# Redesigning a minibinder against fmp46, round by round

The target was the mitochondrial redox protein fmp46 from Sordariomycetes, or possibly one domain of it: MFRFNKGLDIVTVFHKASSPASVRVTNLVKQVSANAQAGATLDQASDHSVQTEPGREPFELNITEDPPTTDQVQTILGYVGSGGIAKVIKGARDEKDALKRFKESKENFLRPLTVDWNKGKAIAGDNESEILKILNAKKSD

The starting design was a helical minibinder of 76 residues: SELREFKREYKEEVKKLKPGSRKEVEKFMKRFEKAAREAEKKGPKDEKEFRKAFYPDFIPILRKMRAFIEEELAAQ

Predicted complex (target, then binder):
Amino acid sequence: MFRFNKGLDIVTVFHKASSPASVRVTNLVKQVSANAQAGATLDQASDHSVQTEPGREPFELNITEDPPTTDQVQTILGYVGSGGIAKVIKGARDEKDALKRFKESKENFLRPLTVDWNKGKAIAGDNESEILKILNAKKSD
Amino acid sequence: SELREFKREYKEEVKKLKPGSRKEVEKFMKRFEKAAREAEKKGPKDEKEFRKAFYPDFIPILRKMRAFIEEELAAQ
Repeated sequence: MFRFNKGLDIVTVFHKASSPASVRVTNLVKQVSANAQAGATLDQASDHSVQTEPGREPFELNITEDPPTTDQVQTILGYVGSGGIAKVIKGARDEKDALKRFKESKENFLRPLTVDWNKGKAIAGDNESEILKILNAKKSD
Repeated sequence: SELREFKREYKEEVKKLKPGSRKEVEKFMKRFEKAAREAEKKGPKDEKEFRKAFYPDFIPILRKMRAFIEEELAAQ
């Protein structure tokens, strides 16, 4: 269901199949997605079970090895904040430098990177706790 | 068709804004159209694949537009 103020969350994993860390992150996020979907199905099929609470609402999972566009990089840099810029673009000192480095070589974009576009959150790397935190942000109504 | 439904819904929100603010929303709409064109360039095989390519640009822009509209209405 798509609506102006209530769009379905889109979670992208920028994946690198040759990276074991990226494979682990991709599998983790697939599991989060499957759990969220199972919870939604139970709610629709179970009109008497109020004891089952999914960890978060369902989302569309986009796993891609395509490089991000420059617009997407700019958005991701804003989501991670100044402290996370170097974790997104190798060697970057600030957002402007990061965009310059990305334009010079798309290989400067570090993977894996997980983005919840709808919640405005992104996390670079393979830290499971941090990834679960951005994906289970149901408390921020 | 999803973009058409979105445009229909935003028209009702935009009517509440002053003309100058509406012009700013039109700039957001042009960014949505660019994102859709970029997603089409990837040759998606179905609507699900199109959405996965389109929404990574669309949703961040939508959040910015919603914040802009809410701020403008509060200032009116």

The site combined the target's N-terminal loop (M1, F2, F4, N5, K6), a strand surface (I10, T12, E60, L61, N62) and a helical patch (D71, Q72, Q74, T75, Y79), along with loop residues D66, T69, W117 and N118. The starting binder met it mainly through helix 3, with helix 1 touching the N-terminal loop.

Every structure and outcome here reflects a prediction model's view of the interface, not a laboratory measurement. A script chose the replacements, and each round was built on and compared with the baseline, the best design up to then.

## 1. Y10R

Y10R, in helix 1, left predicted binding about the same, so the baseline stayed. The tyrosine had no consistent contact with the target, which may be why it could be spared at this stage. The arginine could not be placed reliably.

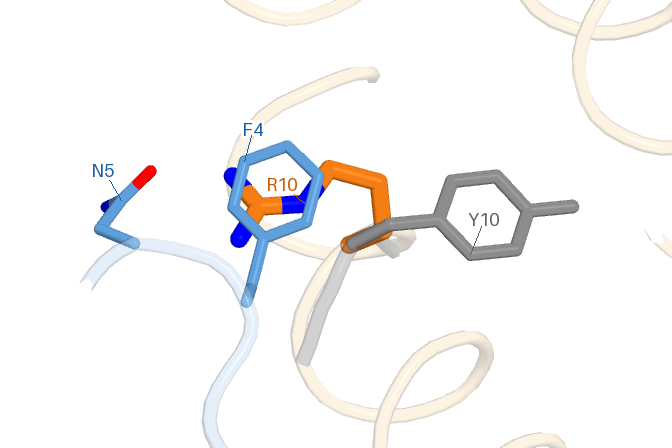
Y10R laid onto the earlier design's pose, with the old side chain gray, the new one orange and target F4 and N5 blue. Each close-up shows one of several predicted models, with close polar atoms joined by dashes; some don't hold up in repeat predictions, and the text doesn't count them.

## 2. L62F

L62F, in helix 3, was predicted to be tolerated but was not adopted. Leucine had rested against target F4, whereas phenylalanine met target F2, and binder Y55 picked up F4. Exchanging one hydrophobic partner for another apparently came out even.

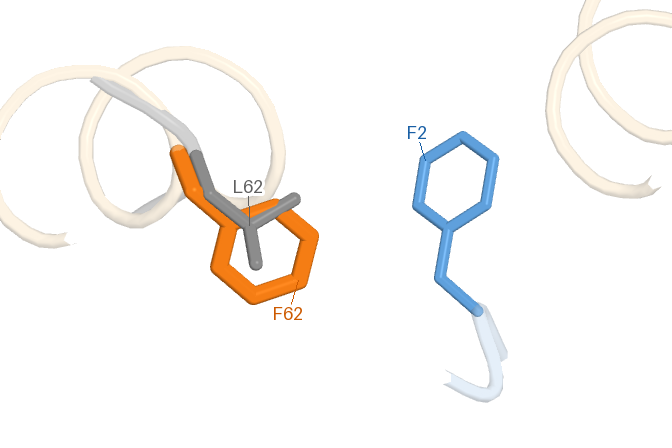
L62F beside target F2, with the old binder laid onto the new pose.

## 3. K34R and P56D

Combining K34R in helix 2 with P56D in helix 3 weakened predicted binding, and both were dropped. Binder K34 had no regular partner, but P56 had lain against target W117. Neither new residue could be positioned with confidence. A carboxylate is plausibly a poor substitute for a nonpolar ring beside tryptophan, though P56D was not tested alone.

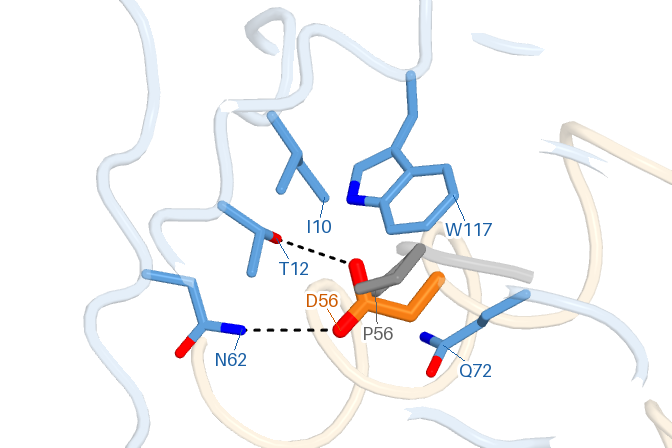
P56D with target I10, T12, N62, Q72 and W117.

## 4. E2W

With E2W in helix 1, the design performed much like the baseline in silico and was set aside. Tryptophan reached target F4 where glutamate had made no lasting contact, but binder F6 lost target F2. The aromatic gain and loss may have cancelled.

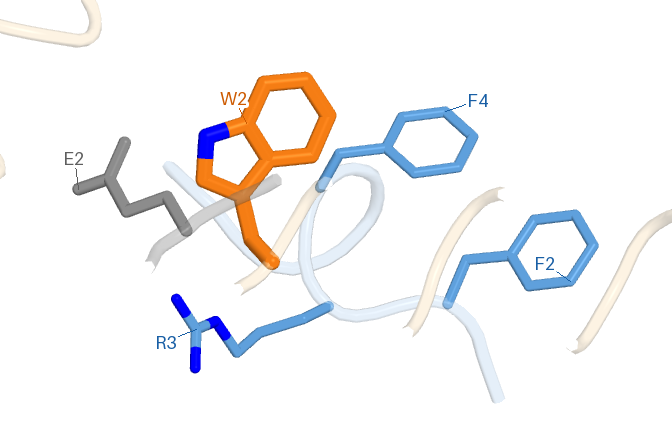
E2W with target F2, R3 and F4.

## 5. F6L and K48R

F6L in helix 1 and K48R in helix 3 were together predicted to be advantageous, and both entered the baseline. Binder K48 had only grazed target E60, while arginine lay against it and formed a salt bridge, an interaction well suited to its broad guanidinium group. Leucine gave up the contacts binder F6 had made with target F2 and F4. The salt bridge is the tempting explanation, but this round did not separate the replacements.

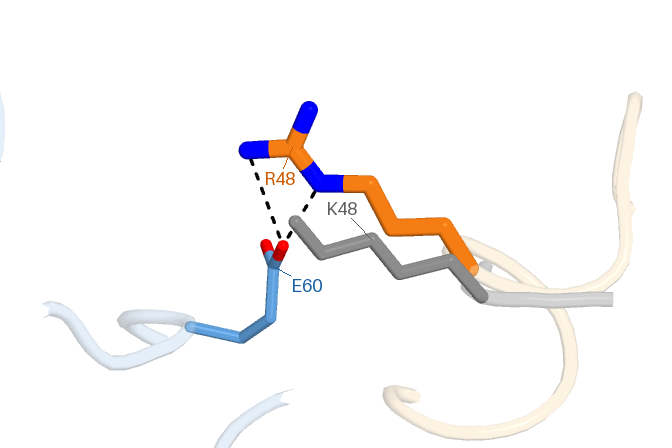
K48R beside target E60, with the old binder laid onto the new pose.

## 6. P56E and K64L

The helix 3 pair P56E and K64L made predicted binding far weaker and was rejected. In the baseline, binder P56 sat against target I10 and W117, and binder K64 hydrogen-bonded to target Q74. The new residues had no dependable pose. Leucine's side chain cannot make that hydrogen bond, and an acid at position 56 had now accompanied a loss twice, so either replacement could have contributed.

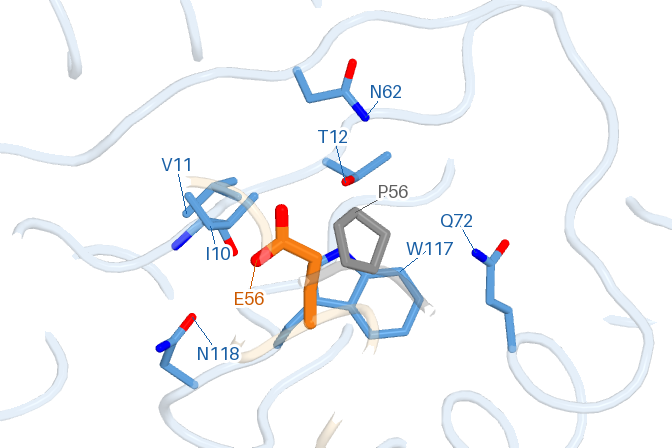
P56E laid onto the earlier design's pose, near target residues including I10, Q72 and W117.

## 7. D57T

Predicted binding was essentially unchanged by D57T in helix 3, and the baseline kept aspartate. Both side chains hydrogen-bonded to target Q72, suggesting that this contact did not need a charge. The pose shifted, adding contacts with target F4, K6 and E60 while binder I59 left target W117, with no net benefit.

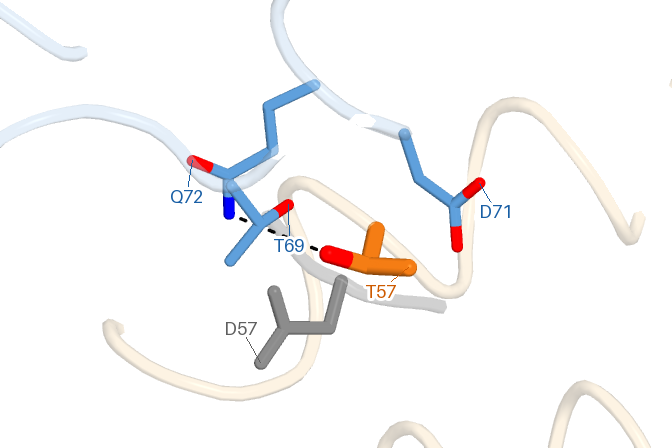
D57T with target T69, D71 and Q72.

## 8. E2D, E9Y and R66G

A variant with E2D and E9Y in helix 1 and R66G in helix 3 outperformed the baseline in silico, and all three were carried forward. Binder E9 had lacked a stable partner in the baseline, but tyrosine settled against target M1 and F2. Position 2 went from contacting target F4 to brushing F2, and position 66 had no persistent contact before or after.

Elsewhere, binder Y10 gained target F2, and binder Y55 and F58 gained target F4. More aromatic cover for this hydrophobic loop probably helped, although no single replacement can take the credit.

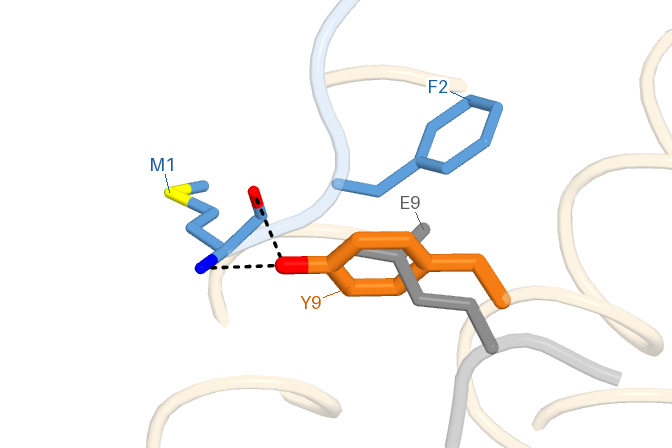
E9Y with target M1 and F2.

## 9. D57T and I61L

D57T returned alongside I61L, also in helix 3, giving an expected stronger binder that became the baseline. Threonine kept the hydrogen bond to target Q72 and also touched target D71, which binder residue 61 only skimmed in either form. Binder K42 gained a salt bridge to target D66 and binder R63 a hydrogen bond to the backbone of target N118, while binder P56, I59 and P60 gave up some contact.

Removing a negative charge near target D71 makes chemical sense. However, D57T alone had been neutral in round 7, so the gain may have depended on I61L or on the changed baseline.

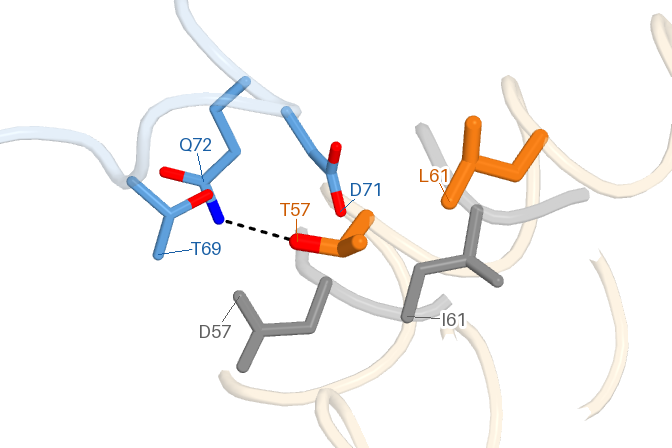
D57T and I61L with target T69, D71 and Q72.

## 10. F50K

F50K, in helix 3, was predicted to be severely damaging and was discarded. Neither side chain engaged the target, yet the salt bridges from binder R31 to target D71 and from binder K42 to target D66 disappeared, and new contacts elsewhere did not compensate. Phenylalanine may have supported the binder's own packing in a way that charged lysine could not.

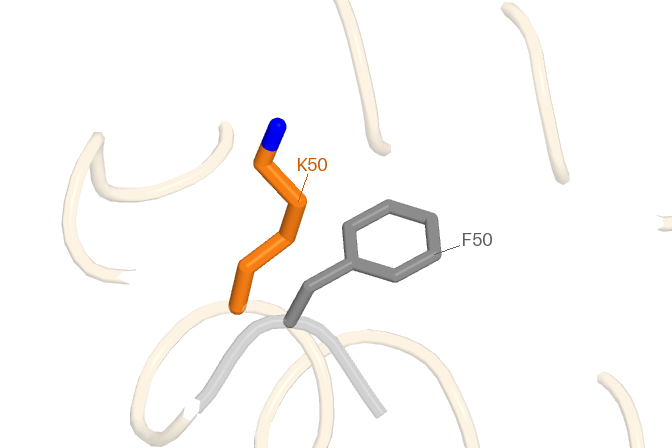
F50K, with no target residue near enough to draw.

## 11. F50K and F58L

Pairing F50K with F58L, also in helix 3, gave much weaker predicted binding, and neither was kept. Leucine preserved the contact of binder F58 with target F4, and position 50 again had no target partner. The bridge from binder K42 to target D66 was lost once more, although binder R51 gained one to target E60. Since F50K alone had caused a large drop, this said little about F58L.

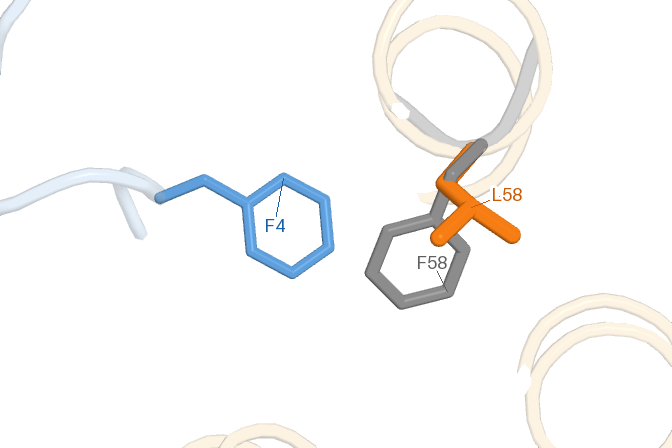
F58L beside target F4.

## 12. A36V

The helix 2 replacement A36V underperformed badly in silico, so alanine stayed. Neither residue made sustained contact with the target. Binder D2 lost target F4 and binder K52 gained a hydrogen bond to the backbone of target L61, changes that hardly explain the drop. Valine is bulkier and less favorable in helices, so it may have disturbed the binder's fold.

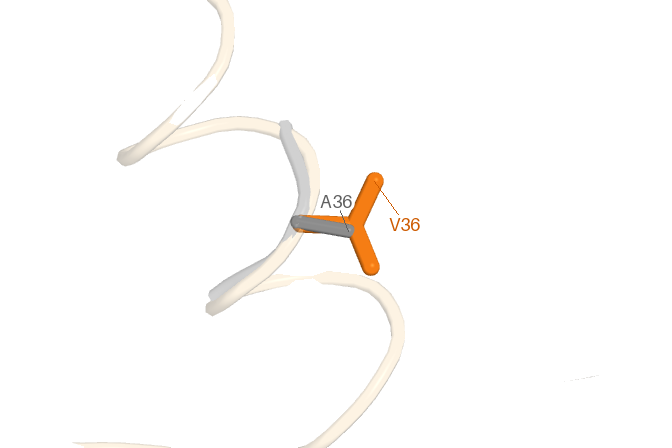
A36V, with the old binder laid onto the new pose and no target residue within drawing range.

## 13. D2L, Y9E and R48K

D2L and Y9E in helix 1, with R48K in helix 3, produced what was expected to be a far weaker binder, and the baseline stood. Leucine still touched target F4 but lost aspartate's salt bridge to target K6. Glutamate surrendered tyrosine's packing against target M1 and F2 and its hydrogen bond to the M1 backbone, merely grazing target R3. Lysine touched target E60 without arginine's salt bridge. Each replacement removed an interaction, so the blame could not be divided.

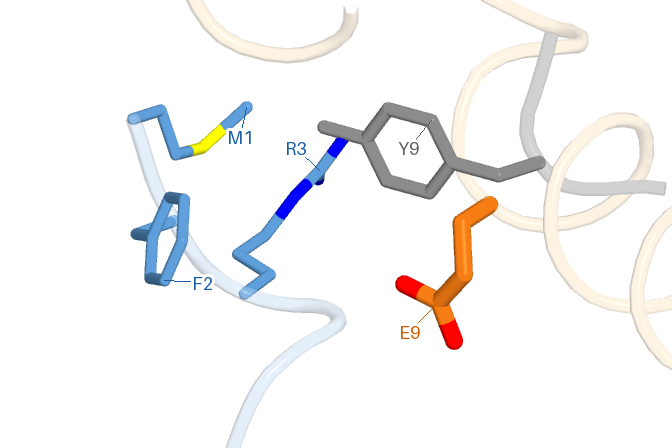
Y9E with target M1, F2 and R3.

## 14. L62G

L62G, in helix 3, strengthened predicted binding and joined the baseline. Leucine had contacted target F2 and F4, whereas glycine scarcely reached F4. Binder L6 and R63 now met target F4, as binder D2 and Y55 released it. Glycine usually costs helix stability, but here the vacated space may have let the target's loop settle differently. Together with the neutral L62F, this suggested that bulk at position 62 offered no advantage.

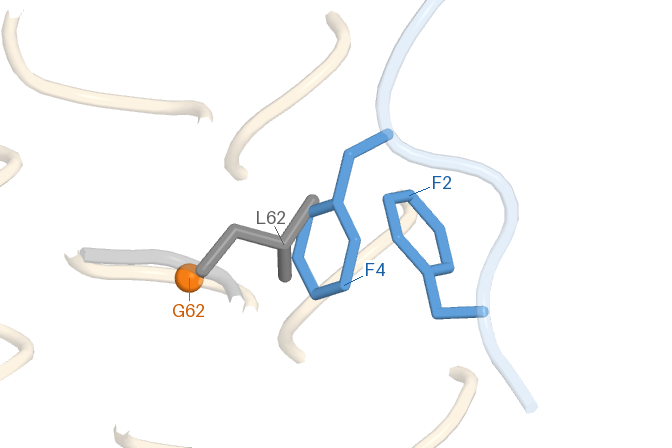
L62G with target F2 and F4.

## 15. K52V and G62I

K52V and G62I, both in helix 3, were jointly predicted to be damaging and were not retained. Valine kept lysine's contact with target N62 and added target E60, but removed a positive charge near that acid. Isoleucine reached target F2 where glycine had only brushed F4, and binder L6 lost target F4 amid other rearrangements. Refilling the space may have undone the previous gain, though K52V could also have been responsible.

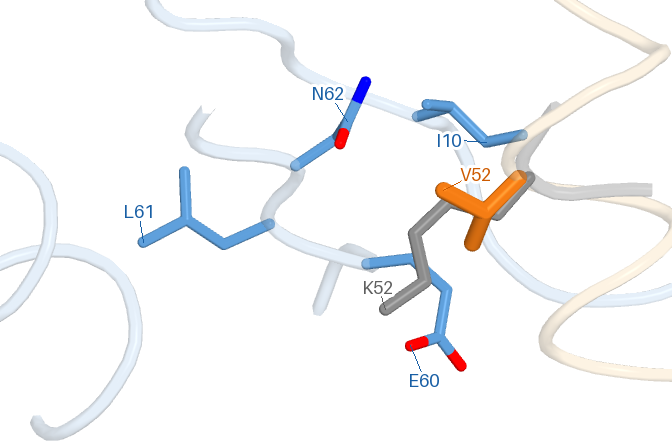
K52V with target I10, E60, L61 and N62.

## 16. R31G and P60A

With R31G in helix 2 and P60A in helix 3, predicted binding was far weaker, and the pair was dropped. Glycine removed the salt bridge to target D71, while alanine maintained proline's contact with target T75. The lost charge pair and a more flexible helix 2 are plausible causes, but a cost from P60A could not be excluded.

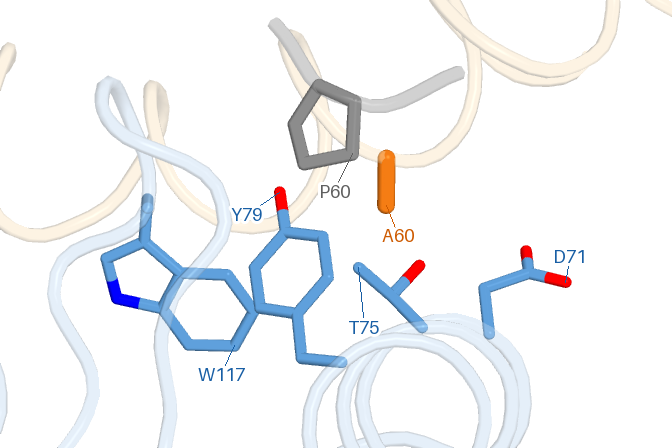
P60A with target D71, T75, Y79 and W117.

## 17. Y10P and E70M

The combination of Y10P in helix 1 and E70M in helix 3 greatly underperformed in silico and was rejected. Position 10 lost its contact with target F2, and position 70 its faint touch on target M1. The salt bridges from binder D2 and E5 to target K6 also vanished. Proline lacks the backbone NH used in helical hydrogen bonds, so distortion of helix 1 would fit both this result and the earlier tolerance of arginine, although Y10P was not isolated.

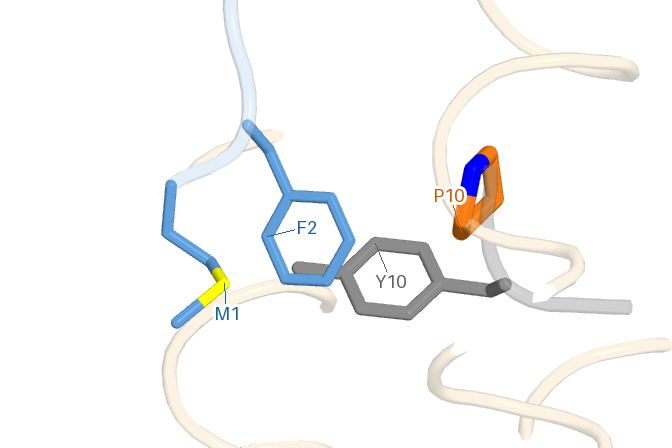
Y10P with target M1 and F2.

## 18. F32M

F32M, in helix 2, was predicted to be advantageous and was kept. Neither residue held a steady contact with the target. Binder Y9 gained a hydrogen bond to the backbone of target F2, while binder Y10 lost target F2 and binder L61 lost target D71. Flexible methionine may have adjusted the packing between helices, but the contacts offered no clear explanation.

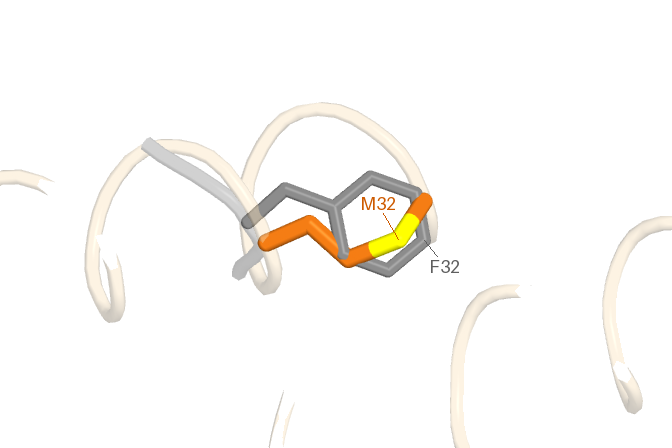
F32M, with no target residue close enough to show.

## The final design and what this target favors

The best design came from round 18: SDLRELKRYYKEEVKKLKPGSRKEVEKFMKRMEKAAREAEKKGPKDEREFRKAFYPTFIPLGRKMGAFIEEELAAQ

It carried E2D, F6L, E9Y, F32M, K48R, D57T, I61L, L62G and R66G. Its predicted binding was far stronger than that of the starting design, and its interface was modelled with confidence.

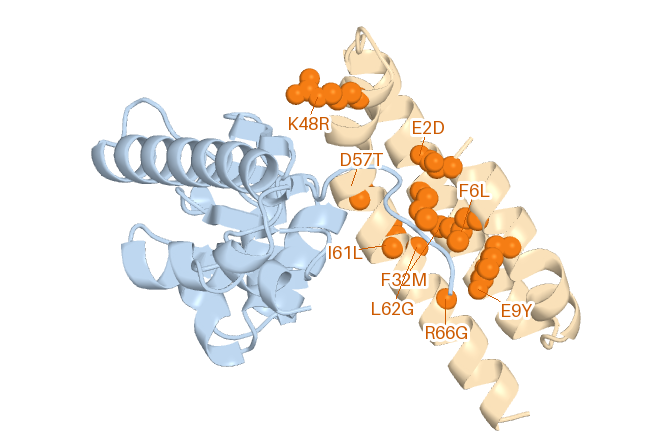
The final complex, with the target pale blue, the binder pale orange and side chains that differ from the start as orange spheres.

The predictions favored a hydrophobic cradle for the target's N-terminal loop. Binder Y9 covered target M1 and F2 and hydrogen-bonded to their backbone, while binder L6, F58, I59 and R63 gathered around target F4. Glycine at binder position 62 did better than leucine, perhaps by leaving the loop room.

Along helix 3, the favored design set nonpolar rings against the target: Y55 on target I10, P56 on target W117 and P60 on target T75. Polar side chains supplied hydrogen bonds, from binder T57 to target Q72 and from binder K52 and R63 to the backbones of target L61 and N118. Complementary charges completed the interface, with binder R31, K42 and R48 pairing with target D71, D66 and E60 respectively, and binder D2 and E5 with target K6.

The predictions argued against acids at binder position 56, proline at 10, and removing Y9 or the salt-bridging side chains, though that evidence came from combined replacements. They also strongly disfavored F50K and A36V individually, so positions away from the interface deserve as much care as those within it.